# Side-chain edits in a minibinder against a Lachnospiraceae anti-sigma factor

A helical methionine, with leucine and tyrosine close by, marks the binding site on the target, an anti-sigma regulatory factor (Ser/Thr protein kinase) from Lachnospiraceae. All structures and binding changes described here are computed, not measured in the laboratory.

Target sequence: MVEKHELQIDATTENLQAVLDFVDEHLDRLNCSAKARMQIDIAVEEIFVNIASYAYSPETGKAILKVESDEETGMVRIALADCGIPYNPLEKGDPDVTLAAEDREIGGLGVYMVKKSMDDVLYEFKDGWNVLTLIKRC

Starting 64-residue minibinder: NRDANGRRLLTPAQKRHIAFLRNAAQGVRDKIAAETSGHQRGLLKQWLARLEAFIASTIDDAQY

Initially, the binder's first helix sets H17 and F20 against a target loop around V97. Its second helix places W47, L51 and F54 on the patch formed by target L109, Y112 and that methionine, M113. Each candidate is made from the best design so far, called the working design.

1. The candidate with F to M at position 20 is predicted to bind more weakly than the working design. Binder F20 rests on target P95 and V97, whereas the methionine variant has no reliable placement. This loop may prefer a flat ring to a flexible chain.

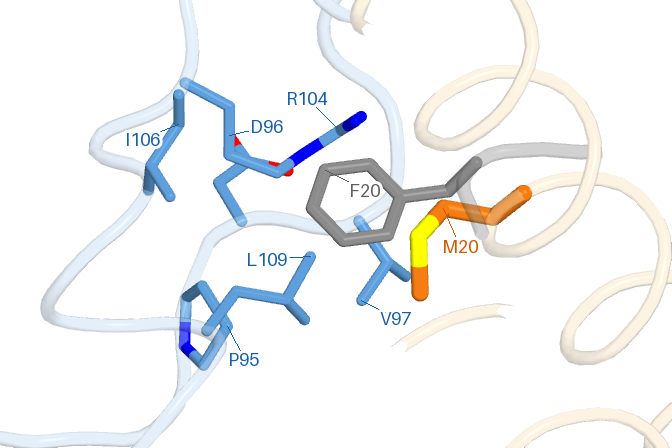
F to M at position 20 (old side chain gray, new orange), with target P95, V97 and L109 in blue. Throughout, dashed lines are the polar contacts of just the one model drawn; the text goes by what most predictions agree on, which may be fewer bonds.

2. In terms of predicted binding, W to N at position 47 is a step backward. Binder W47 covers target L109 and M113, and with asparagine the pose becomes uncertain. A small polar amide probably cannot shield this hydrophobic surface.

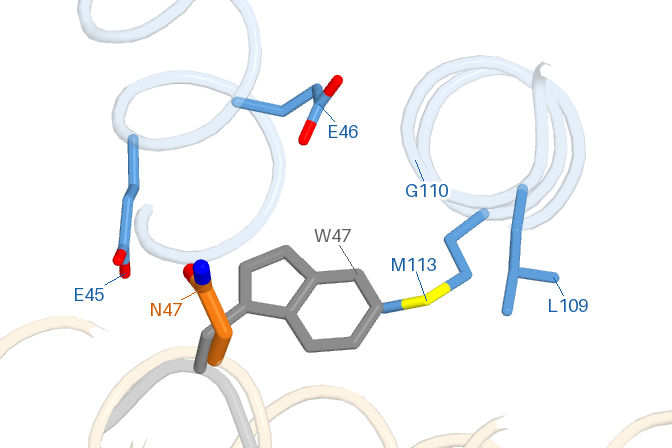
W to N at position 47, overlaid on the earlier pose, with target E46, L109 and M113.

3. With Q to Y at position 46, the candidate is expected to bind the target worse. Binder Q46 only grazes target Q17, yet the variant cannot be placed confidently. The contacts do not explain the loss.

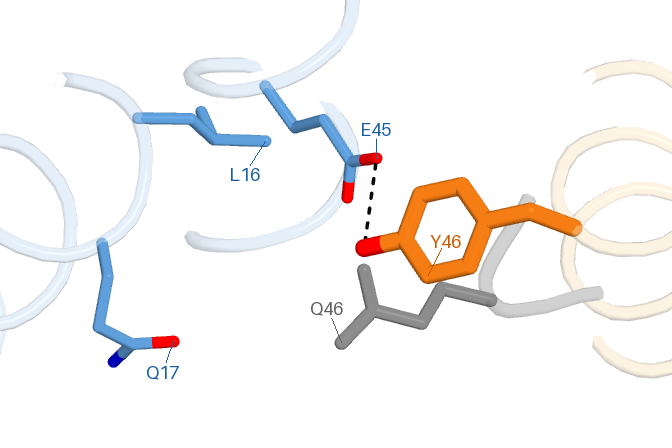
Q to Y at position 46, with target L16, Q17 and E45.

4. The candidate with F to W at position 54 and D to N at position 61 has weaker predicted binding. Beforehand, binder F54 lies against target Y112, M113 and K116, and binder D61 brushes target K35. No dependable pose remains to show whether added bulk or lost charge matters.

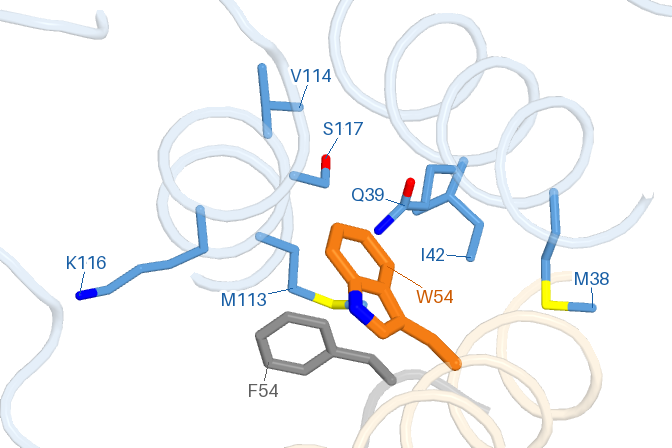
F to W at position 54, with target I42, M113 and K116.

5. For computed binding, Q to T at position 40 with R to V at position 50 is a setback. Binder Q40 has no steady partner, but R50 leans on target I42 and forms a salt bridge with target E45. Valine cannot make that bridge, which may contribute to the candidate's uncertain pose.

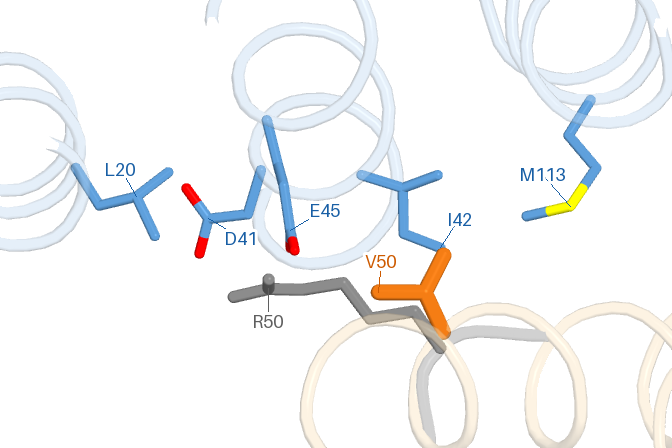
R to V at position 50, overlaid on the earlier pose, with target I42 and E45.

6. With F to R at position 20 and W to N at position 47, modelled binding is worse. The rings that cover target P95, V97, L109 and M113 give way to polar groups, and no clear pose emerges. The asparagine is unfavorable alone, so arginine's share is unknown.

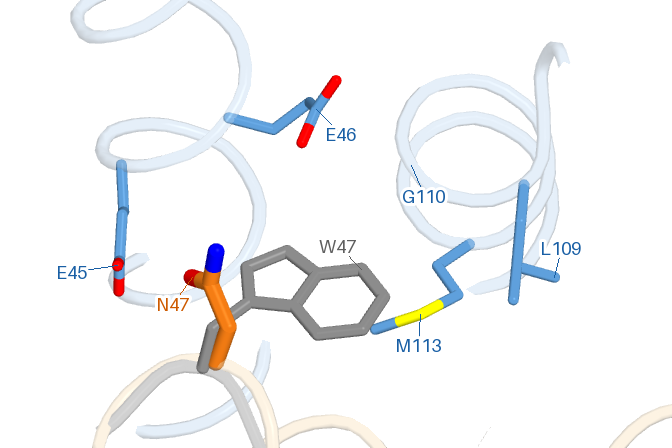
W to N at position 47, overlaid on the earlier pose, with target L109, G110 and M113.

7. The candidate with N to Y at position 23 and D to Y at position 30 is predicted to bind less tightly. In the first helix, N23 touches target A101, while binder D30 has no lasting contact. The variant's placement is unreliable, leaving the cause open.

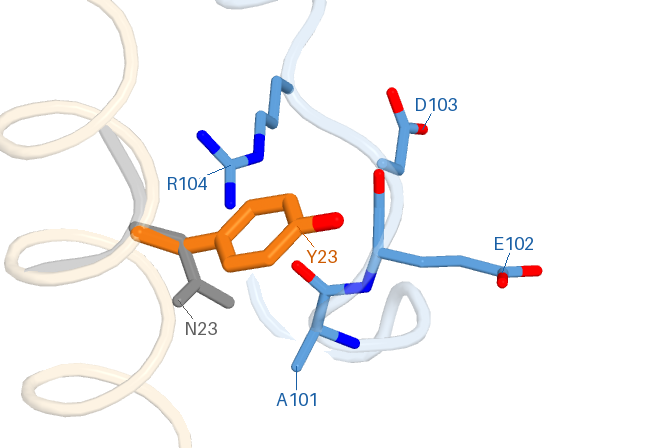
N to Y at position 23, overlaid on the earlier pose, with target A101 and D103.

8. In predicted affinity, N to D at position 23 with R to D at position 50 is a step down. The original side chains meet target A101, I42 and E45, but the variant has no settled pose. Aspartate at 50 may repel target E45, although neither edit is tested alone.

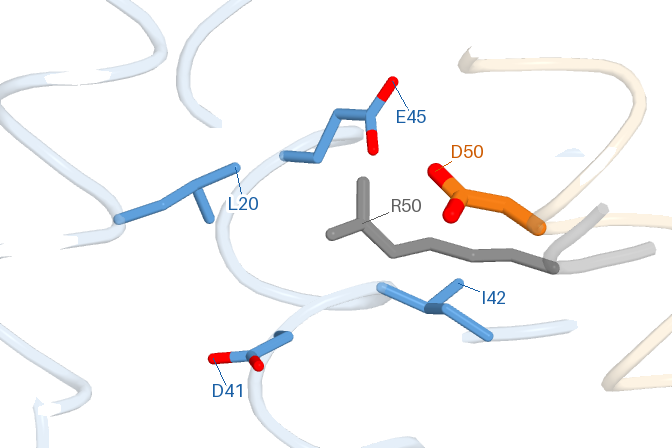
R to D at position 50, with target D41, I42 and E45.

9. With S to I at position 57, the candidate is predicted to bind far better. Serine in the second helix scarcely reaches target K35, whereas isoleucine sits against both K35 and M38, plausibly filling a hydrophobic gap. Elsewhere, binder F20 gains target R104, binder Q46 hydrogen-bonds to target E45, and binder A53 leaves target M38. This becomes the working design.

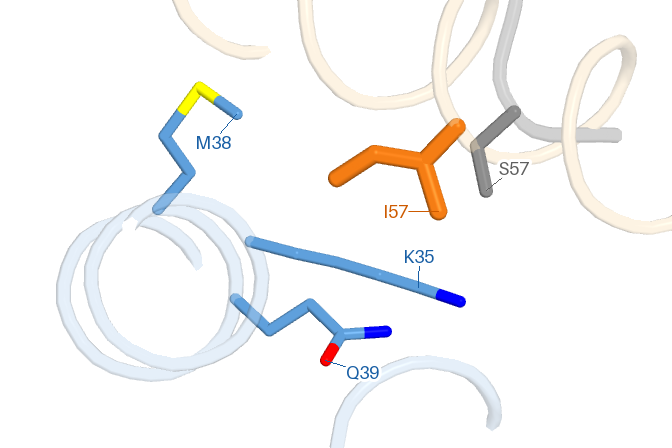
S to I at position 57, with target K35, M38 and Q39.

10. The candidate with F to Y at position 20 and the working design are expected to bind about equally. Tyrosine keeps target P95 and V97 but not R104, consistent with an aromatic ring being the main requirement. F20 stays in the binder.

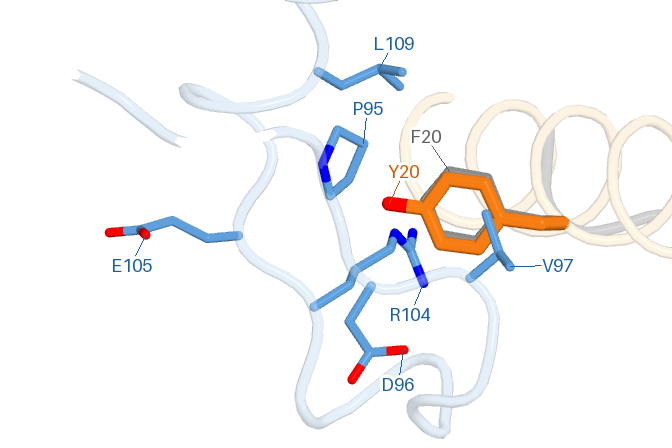
F to Y at position 20, with target P95, V97 and R104.

11. In modelled binding, L to T at position 43 is a large step backward. Leucine meets target T13, which threonine seems too short to reach. Binder H39 also loses target T13 and E14, and binder Q46 loses its hydrogen bond, although binder A53 regains target M38.

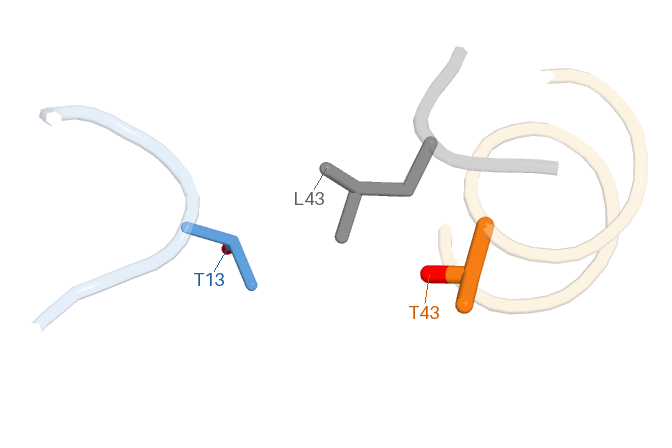
L to T at position 43, with target T13.

12. With G to W at position 42 and W to F at position 47, predicted binding is better. Binder W42 reaches target T13 where glycine has no steady contact, while binder L43 and H39 lose contacts in that area. Binder F47 keeps target L109 and M113 but lacks tryptophan's hydrogen bond to target E46, which now forms a salt bridge with binder R50. Either edit could be responsible, and both carry forward.

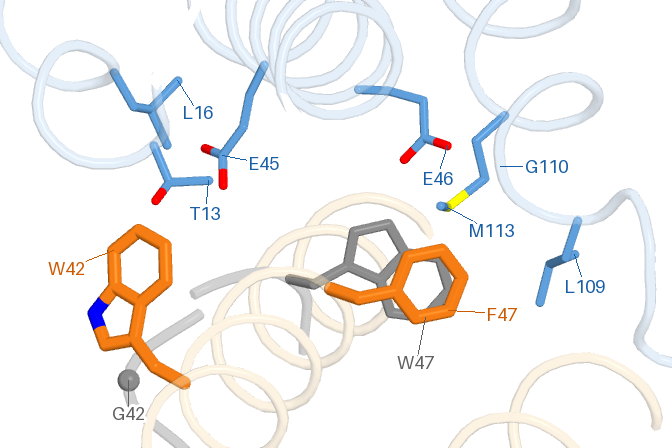
G to W at position 42 and W to F at position 47, with target T13, E46, L109 and M113.

13. The candidate with L to F at position 43 and D to R at position 61 is predicted to bind far more weakly. Phenylalanine presses on target V49, which leucine only skims. Arginine removes the salt bridge that binder D61 now makes with target K35, and may repel that lysine. Binder H39 also loses target T13, and the two edits' effects cannot be separated.

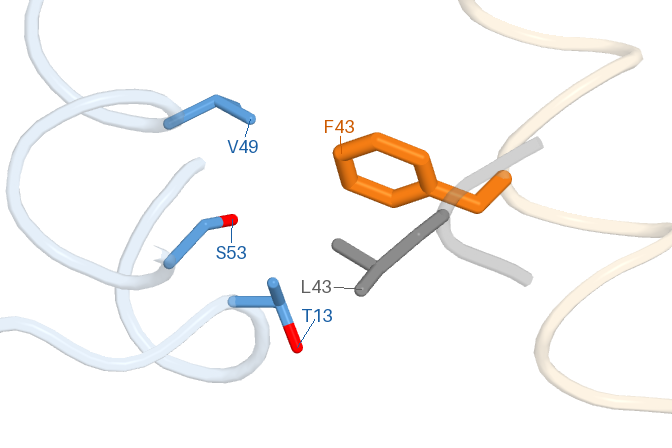
L to F at position 43, with target T13, V49 and S53.

14. In computed binding, R to L at position 16 with Y to Q at position 64 is an improvement. Binder R16 grazes target V97, but neither the leucine nor either terminal residue holds a target contact, and binder H17 loses target V97. The contacts do not account for the gain. Both edits enter the working design.

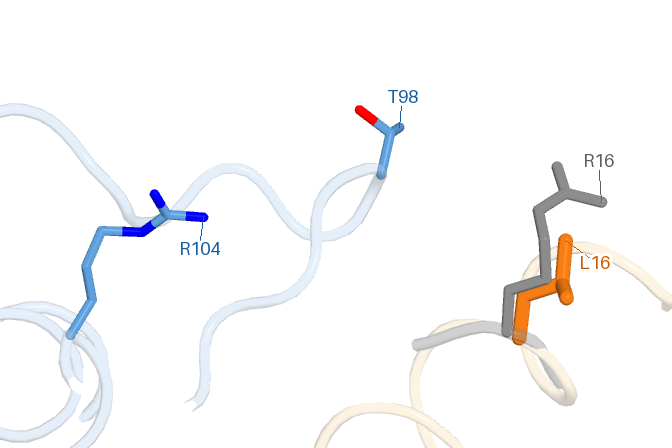
R to L at position 16, with target T98 and R104.

15. With F to S at position 47 and F to R at position 54, the candidate is expected to bind far worse. The two rings together cover target I106, L109, G110, Y112, M113 and K116, and without them no credible pose remains. Polar replacements probably suit this largely hydrophobic stretch poorly.

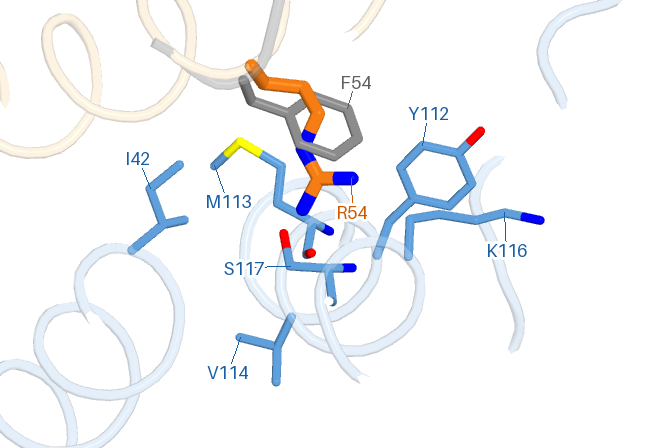
F to R at position 54, overlaid on the earlier pose, with target Y112, M113 and K116.

16. The candidate with L to F at position 51 and F to I at position 54 has much weaker predicted binding. Binder F51 keeps leucine's partners, target L109 and M113, while binder I54 trades target Y112 for I42. Binder A53 and I57 lose target M38 and Q39, respectively. Both edits preserve hydrophobicity, suggesting that shape also matters.

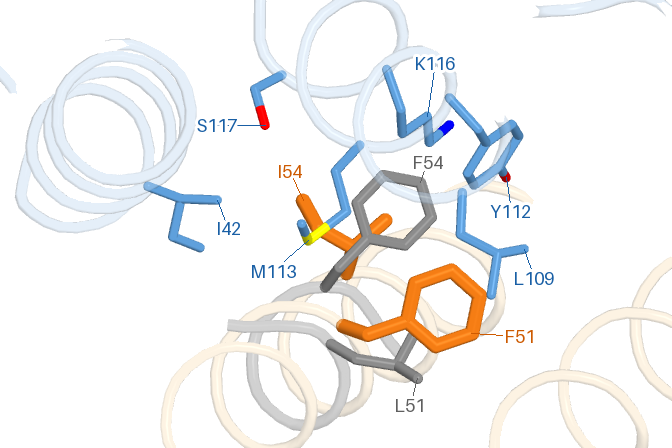
L to F at position 51 and F to I at position 54, with target I42, L109, Y112 and M113.

The best design overall is candidate 14, which has a confidently modelled interface and is predicted to bind far better than the start. It carries the new residues L16, W42, F47, I57 and Q64.

Final sequence: NRDANGRRLLTPAQKLHIAFLRNAAQGVRDKIAAETSGHQRWLLKQFLARLEAFIAITIDDAQQ

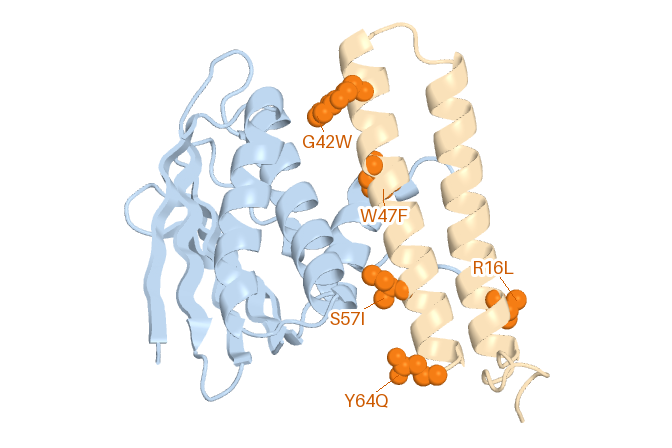
The final complex, with the target pale blue, the binder pale orange and side chains that differ from the start as orange spheres.

The predictions favor a binder that covers the target surface around L109 and M113 with an aromatic residue at 47, leucine at 51 and phenylalanine at 54. Isoleucine at 57, the only individually isolated gain, extends this face to target K35, M38 and Q39. Phenylalanine or tyrosine at 20 suits the target loop at P95 and V97, while binder H39 and W42 meet target T13. Complementary charges border these contacts: binder R50 pairs with target E45 and E46, binder D61 with target K35, and binder K31 with target D103. The predictions disfavor methionine at 20, threonine at 43, tyrosine at 46 and small polar residues at 47. On the weaker evidence of paired edits, they also disfavor reshaping positions 51 and 54 or removing or reversing the charges at 50 and 61.